Scientist: The target is a Rieske (2Fe-2S) protein from Actinomycetes, or possibly one domain of it: MPLGWHDLCPLKDLPEGRPVARRLGYIQLFVLRQGDGVTVLADRCPHLAGPLHQGRLVMEDGEACVVCPWHSSTFRLADGSVKHGPATAPAPVFETRIRRDGTIQVRPGLT

The starting antibody Fv, with heavy (HC) and light (LC) variable domains, is: VH: QVQLVQSGAEVKKPGASVKVSCKASGYTFTNYFIHWVRQAPGQGLEYMGWIDTSDGDTNYAQKFQGRVTMTRDTSISTVYMEVRRLRSDDTAVYYCATLLDLNSVWGQGTLVTVSS VL: DIVMTQSPSSLSASVGDRVTITCRASQNIGNSLHWYQHEPGKAPKLLIYAADNLAGGVTSRFSGSGSGTDFTLTISTLQPEDFATYYCLQSYDLLYTFGGGTKVDIK

In silico complex, binder last:
């Protein structure tokens, strides 16, 4: 994926607090709007490609996490790191920004 | 502790300007927008606009377009909201807030009185 | 702008009453509707986030429901501290708007 910013979708297309899937080219993304912030991860669980956007959001030890619906691998929303297996690799994270016209842009994160 | 602390009350004459400050603490200032909301006496809450503290981008409600300017200084975690060409109907309590973020943190409010 | 119409504008109720307040949006806003309580002399307080999620530190006497254009705030058993003005806020796009408010007074 090119390292620059890519248009994802208008902010108004995202429900508050409920993750959805969005496609950027050939990549499916987990997208979560919480107020003025947007969290974007690769949607395919690194374990066996389960759809993270269908997972359960939980708070564990003060950390917001998503639990994959297939085998319960658990990832921190902040950085995609594994909280609980069976996954051993982190979920890839995307940086986000919101433009004045409401367009959400994403680019690959370093992790 | 997450806090927004605003500058003190102001009394202005019609035609003047007012600049209210809002200092944030207890969180990463550039991670969240700051919104401004006002309430005139006997009236409801009125949304004014937001500033993106990360890059200084702004968006104002139509009623305030052309009269309101929001700026920020990231070195002191502070947002400023200026209203120009004040009228008596600009008399209100002005709030800064995260609005939806951080379980909705609000400043204490700044009373601006515009009297002829 | 998206117009938010609150009903009623005011009501009188007794401690212990069930209170229902409605908010109607001028267009479909999904679940992007939030409820605030505003007591005189204090800053507003978030009660309900995203139509039906209770905000942190808020008593479960408050609940929200609805989606699209029609939304409801319910206070199951009104307490003395609940006499305040209630506002809905839409966040569907970046131009947020409040409803006109509903004042809840002692009967």
């Amino acid at each position: 994926m090119p390292l620059g910013w890519h248009d994802l979708c208008p902010l108004k297309d995202l429900p508050e607090g409920r993750p959805v899937a969005r496609r950027l080219g050939y990549i499916q993304l987990f997208v979560l709007r919480q107020g003025d912030g947007v969290t974007v991860l690769a949607d395919r669980c690194p374990h066996l490609a389960g759809p993270l956007h269908q997972g359960r959001l939980v708070m564990e030890d003060g950390e917001a996490c998503v639990v994959c619906p297939w085998h319960s691998s658990t990832f921190r929303l902040a950085d995609g790191s594994v909280k609980h297996g069976p996954a051993t690799a982190p979920a890839p994270v995307f940086e986000t920004r919101i433009r004045r016209d409401g367009t959400i842009q994403v680019r690959p994160g370093l992790t | 502790q997450v806090q927004l602390v605003q500058s003190g009350a102001e009394v202005k004459k019609p035609g003047a300007s007012v600049k209210v400050s809002c200092k944030a603490s207890g969180y990463t200032f550039t991670n969240y927008f700051i919104h401004w909301v006002r309430q005139a006496p006997g009236q409801g809450l009125e949304y004014m606009g937001w500033i993106d503290t990360s890059d200084g981008d702004t968006n104002y409600a139509q009623k305030f377009q052309g009269r309101v300017t929001m700026t920020r200084d990231t070195s002191i975690s502070t947002v400023y909201m200026e209203v120009r060409r004040l009228r008596s109907d600009d008399t209100a309590v002005y709030y800064c807030a995260t609005l939806l973020d951080l379980n909705s943190v609000w400043g204490q409010g700044t009373l601006v009185t515009v009297s002829s | 702008d998206i117009v938010m119409t609150q009903s009623p504008s005011s009501l009188s109720a007794s401690v212990g009453d069930r209170v229902t307040i409605t908010c109607r949006a001028s267009q479909n806003i999904g679940n992007s509707l939030h409820w605030y309580q505003h007591e005189p002399g204090k800053a507003p307080k978030l009660l309900i986030y995203a139509a039906d999620n209770l905000a942190g530190g808020v008593t479960s006497r408050f609940s929200g429901s609805g989606s699209g254009t029609d939304f409801t705030l319910t206070i199951s058993t009104l307490q003395p501290e609940d006499f305040a003005t209630y506002y809905c806020l839409q966040s569907y796009d970046l131009l947020y708007t409040f409803g006109g408010g509903t004042k809840v007074d002692i009967k």

Where does it sit?

Colleague: It covers target K12 and E16, the strand and loop from R33 to G37, and the stretch from T96 to G102. Every structure and outcome here is a computer prediction, with no binding measurement behind it. Numbering is sequential along each chain, and residues without HC or LC belong to the target.

Scientist: The first step combines LC Y49E and LC Y92E. What happens?

Colleague: The pair is predicted to be severely damaging. Framework LC Y49 lies against E16 and hydrogen-bonds to it and to the G35 backbone, while LC Y92 in CDR-L3 rests on K12. The variant has no reliable placement. A carboxylate beside E16 plausibly repels it, though both rings are lost together.

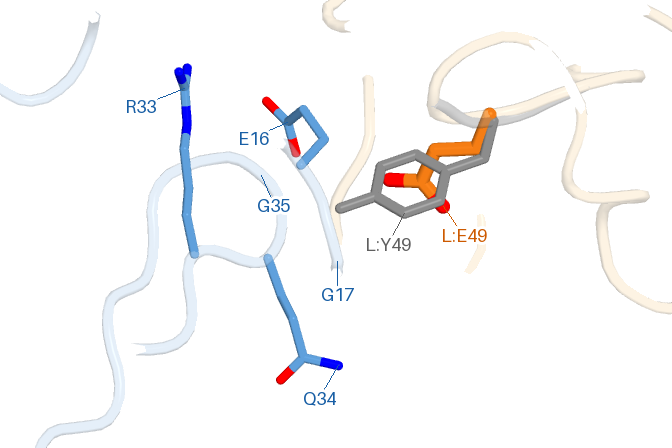
LC Y49E near target E16, R33 and G35, overlaid on the earlier pose, with the old side chain gray, the new orange and target residues blue. The close-ups each come from a single predicted structure, whose polar contacts are dashed; the description keeps to bonds found in a majority of the models.

Scientist: What about HC F29P with HC D101P?

Colleague: That is a better predicted binder and becomes the running best. In CDR-H3, HC D101 holds a negative charge near D36; proline removes it and sits against Q34. The pose shifts: HC L102 meets Q34, LC Y96 hydrogen-bonds to the D36 backbone, and LC Y49 loses its hydrogen bonds. Relieved repulsion is a likely reason, but HC F29P, despite making no lasting contact, could contribute.

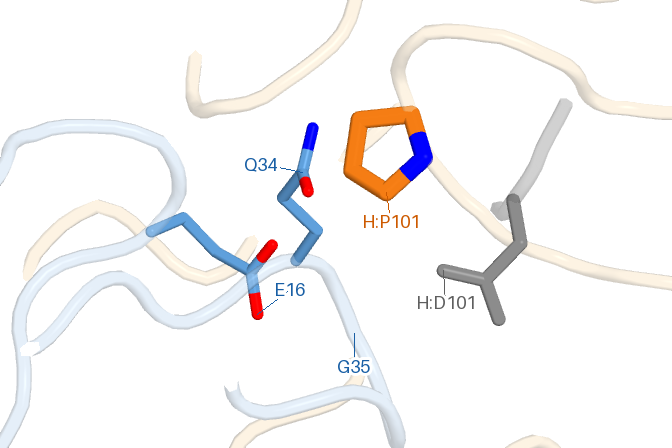
HC D101P near target E16, Q34 and G35, with the old binder overlaid on the new pose.

Scientist: And HC F33E plus HC L100V?

Colleague: This is a far poorer predicted binder, with no dependable pose. HC F33 in CDR-H1 lies against D36, and HC L100 in CDR-H3 only grazes Q34, D36 and G37. Swapping the ring for an acid beside D36 looks unfavorable, although the valine may share the blame.

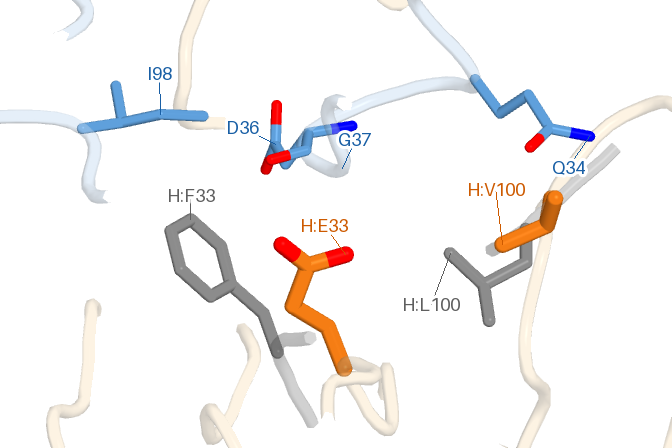
HC F33E and HC L100V with target Q34, D36, G37 and I98.

Scientist: Suppose those positions become HC F33A and HC L100Y?

Colleague: The prediction is again severely damaging, and the binder cannot be placed with confidence. Alanine adds no charge, so losing the ring against D36 may be enough. Tyrosine could also crowd the Q34 to G37 turn.

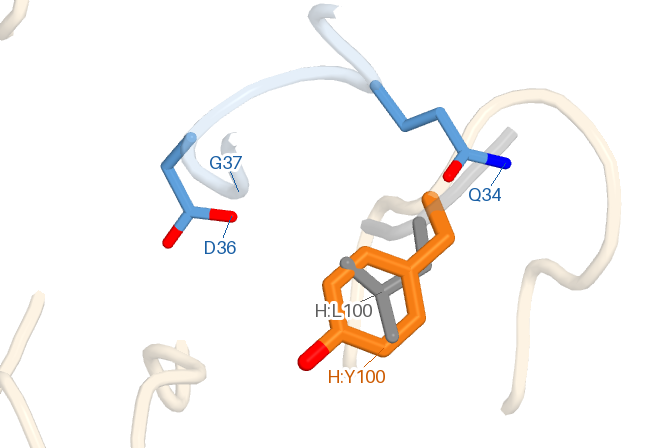
HC L100Y beside target Q34, D36 and G37.

Scientist: How do HC Y32L and HC L102Y fare?

Colleague: They are predicted to be tolerated, leaving the running best unchanged. Neither residue at HC 32 holds a steady contact, and HC Y102 leans on Q34 as the leucine does. The larger ring apparently adds little.

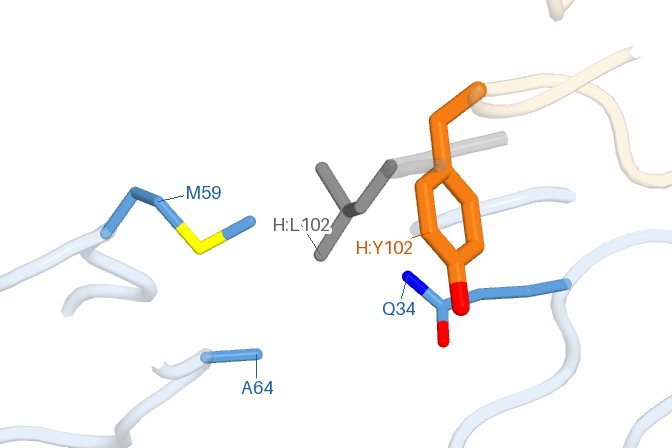
HC L102Y with target Q34, M59 and A64.

Scientist: What if HC Y32L comes with HC N31L?

Colleague: That makes a poorer predicted binder. HC N31 in CDR-H1 brushes T96, whereas neither leucine keeps a contact. HC L102 leaves Q34, although HC D55 gains a salt bridge to R99 and HC P101 meets G35. Since HC Y32L belongs to a tolerated pair, suspicion falls on HC N31L, but the contacts offer no clear explanation.

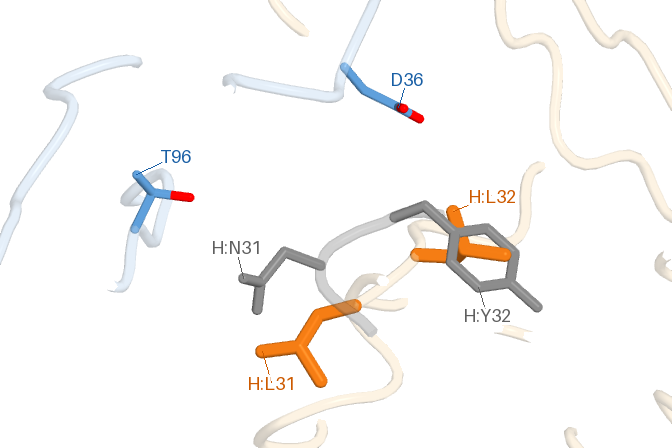
HC N31L and HC Y32L near target D36 and T96.

Scientist: Next, HC N59E with HC L100N?

Colleague: The pair is predicted to be tolerated, without a gain, so it isn't kept. HC N100 replaces leucine's glancing contacts with a hydrogen bond to the Q34 backbone, while HC E59 in CDR-H2 loses a faint contact with R100. An amide seems to fit at HC 100, though the two effects could offset each other.

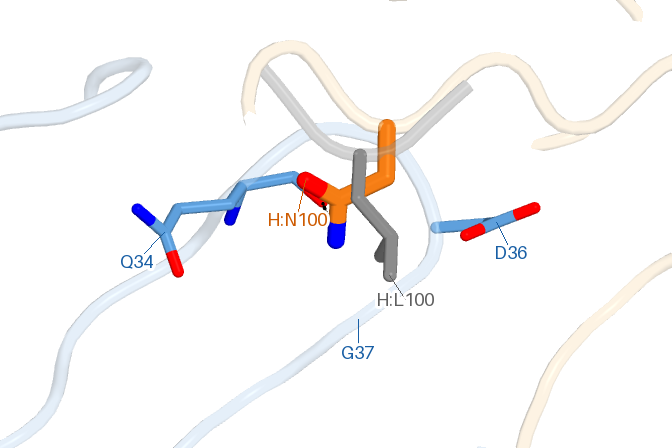
HC L100N beside target Q34, D36 and G37.

Scientist: And HC L100I together with LC N31D?

Colleague: Those are predicted to be damaging. Isoleucine settles against Q34, but LC N31 in CDR-L1 gives up its packing on E16 and its hydrogen bond to that backbone. Aspartate hardly reaches E16; it lacks the amide's donor and brings a like charge, which may explain the loss.

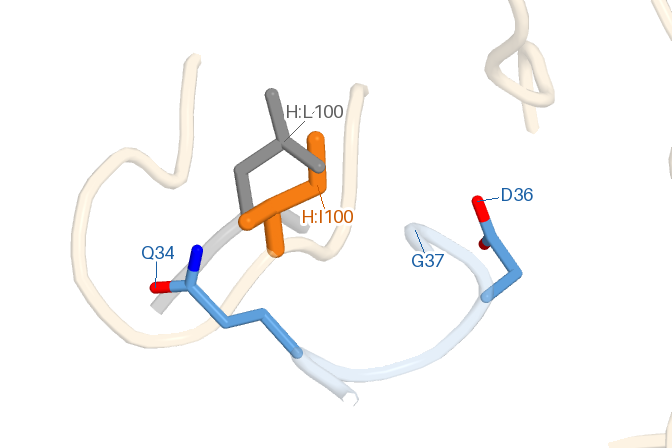
HC L100I beside target Q34, D36 and G37.

Scientist: What does LC N31T do alone?

Colleague: It gives a poorer predicted binder. Threonine only skims E16, and the backbone hydrogen bond disappears. With no charge added, this suggests that asparagine's reach and geometry matter.

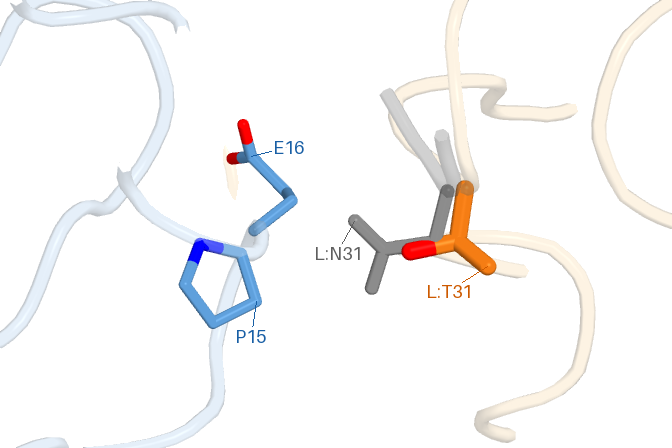
LC N31T with target P15 and E16.

Scientist: How about LC S32F and LC A50W?

Colleague: Together they are predicted to be severely damaging, and no credible pose emerges. LC S32 lightly contacts E16 and R33, and LC A50 in CDR-L2 sits against E16. Two large rings probably overfill the space that these small residues leave for the target loop.

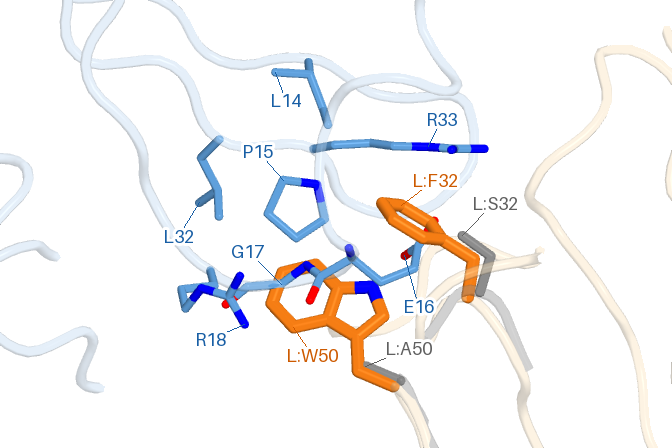
LC S32F and LC A50W near target P15, E16, R18 and R33, overlaid on the earlier pose.

Scientist: Then LC Y92D with LC L94Q?

Colleague: That variant is a much poorer predicted binder, with an uncertain placement. In the running best, these CDR-L3 residues lie against K12 and L11 respectively, both in a helix. Making both polar probably strips away useful nonpolar contact.

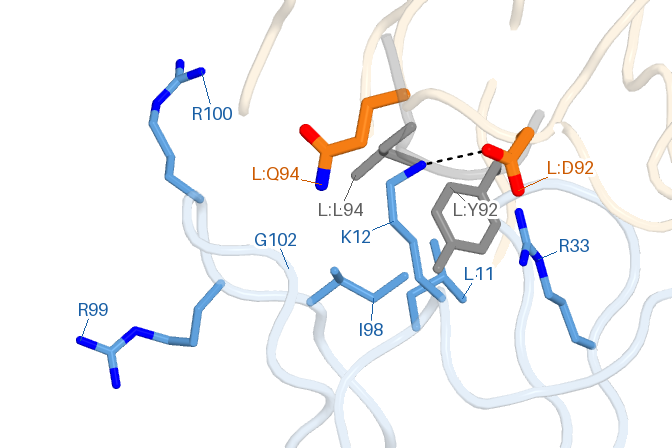
LC Y92D and LC L94Q with target L11, K12, R33 and R100.

Scientist: And LC Y92E by itself?

Colleague: It is predicted to be damaging. LC E92 makes a backbone hydrogen bond to R33, but loses the contact with K12 and forms no salt bridge there. New contacts from HC Y27 to A78 and LC Y96 to D36 don't compensate. The lysine seems better served by a ring along its carbon chain than by an opposite charge.

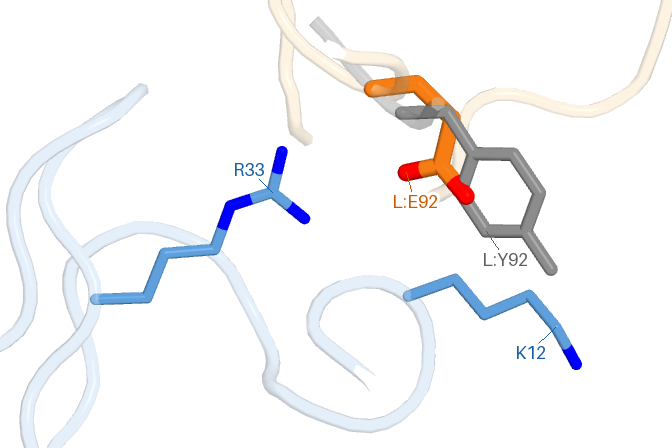
LC Y92E with target K12 and R33.

Scientist: What comes of HC F33W and HC D57T?

Colleague: This step is predicted to be advantageous and gives the new running best. Tryptophan keeps the contact with D36, adds a hydrogen bond involving backbone there, and reaches I98. In CDR-H2, HC T57 rests on R100 in place of a salt bridge, and LC L94 moves from L11 to G102. The larger ring is an appealing explanation, but neither mutation is tested alone.

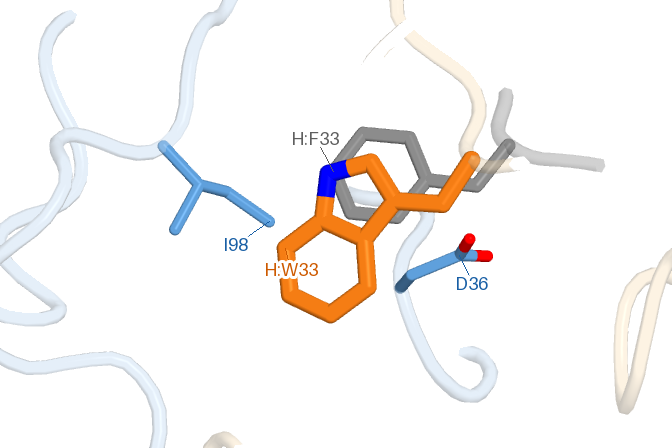
HC F33W with target D36 and I98.

Scientist: What is the effect of HC D55G?

Colleague: It yields a far poorer predicted binder. In the running best, HC D55 forms a salt bridge with R99, and glycine keeps no contact. This charge pair appears much more valuable than the one given up at R100, though glycine may also loosen CDR-H2.

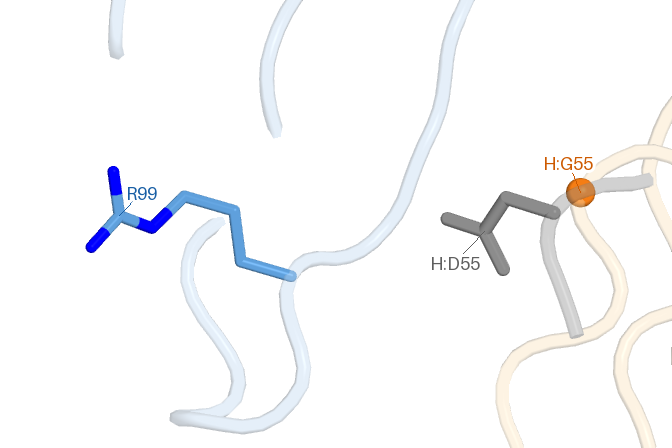
HC D55G beside target R99.

Scientist: And HC Y32H with LC N31S?

Colleague: The combination is predicted to be damaging. Histidine loses a marginal contact with D36, and HC N31 loses a hydrogen bond it now makes to the T96 backbone. LC S31 scarcely meets E16, dropping the same hydrogen bond as aspartate and threonine do. That pattern points to LC N31, without clearing the histidine.

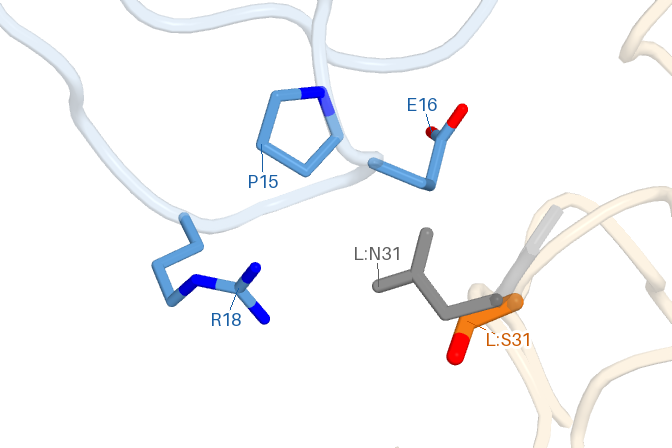
LC N31S with target P15, E16 and R18.

Scientist: How does HC L100Q do?

Colleague: It is a better predicted binder and takes over as the running best. Leucine only brushes Q34, whereas glutamine hydrogen-bonds to D36. Its neutral amide apparently reaches a partner that the shorter asparagine, bonded to the Q34 backbone in an earlier design, does not.

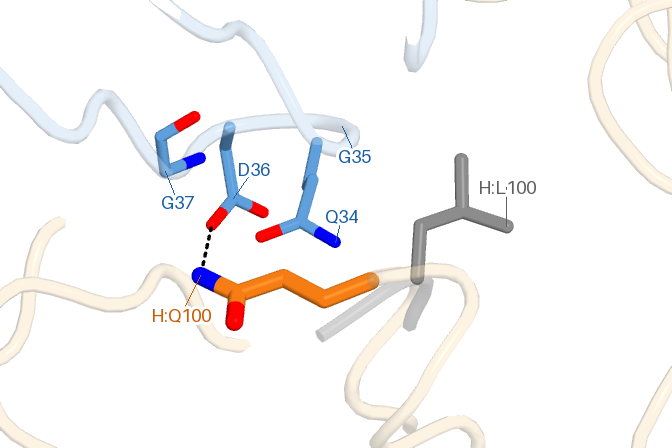
HC L100Q with target Q34, G35, D36 and G37.

Scientist: What about LC L94D?

Colleague: That mutation is predicted to be damaging. Leucine lies against target D101 and G102, while aspartate makes only glancing contact with L11, R100 and G102. The backbone hydrogen bond between HC W33 and D36 also goes. An acid probably suits this spot poorly, offering less nonpolar surface and a like charge near target D101.

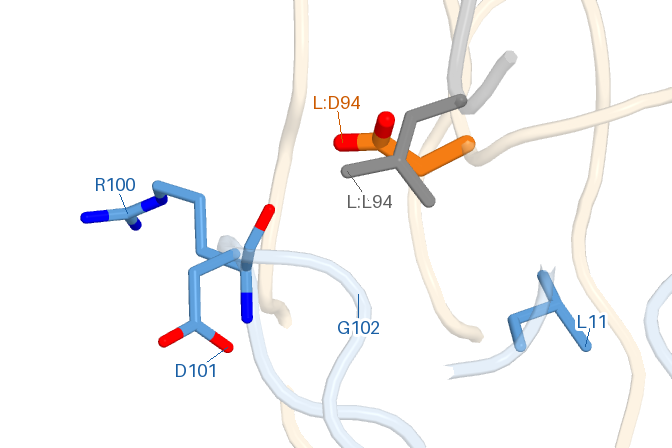
LC L94D with target L11, R100, D101 and G102.

Scientist: Which design comes out best overall?

Colleague: The one carrying HC F29P, HC F33W, HC D57T, HC L100Q and HC D101P, with LC unchanged. It is a far better predicted binder than the start, and its interface is modelled confidently: VH: QVQLVQSGAEVKKPGASVKVSCKASGYTPTNYWIHWVRQAPGQGLEYMGWIDTSDGTTNYAQKFQGRVTMTRDTSISTVYMEVRRLRSDDTAVYYCATLQPLNSVWGQGTLVTVSS VL: DIVMTQSPSSLSASVGDRVTITCRASQNIGNSLHWYQHEPGKAPKLLIYAADNLAGGVTSRFSGSGSGTDFTLTISTLQPEDFATYYCLQSYDLLYTFGGGTKVDIK

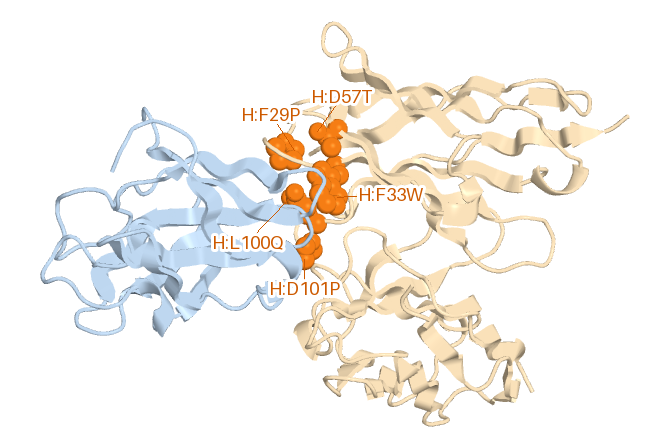
The whole final complex, with the target pale blue, the binder pale orange and side chains that differ from the start as orange spheres.

Scientist: So what does this target want from a binder?

Colleague: The predictions favor neutral partners around two acidic residues. D36 takes a large ring at HC W33, which also reaches I98, and hydrogen bonds from HC H35 and HC Q100, with HC P101 against nearby Q34. E16 takes the amide of LC N31, a hydrogen bond from LC S91, and close contact from LC H34 and the small LC A50.

Around these, they favor an acid at HC 55 for R99, a ring at LC 92 for K12, and leucine at LC 94 for target D101 and G102; threonine at HC 57 seems sufficient for R100. They disfavor acids facing E16 or D36, acids at LC 92 or LC 94, and bulky rings at LC 32 and LC 50 together, bearing in mind that several of these preferences rest on paired mutations.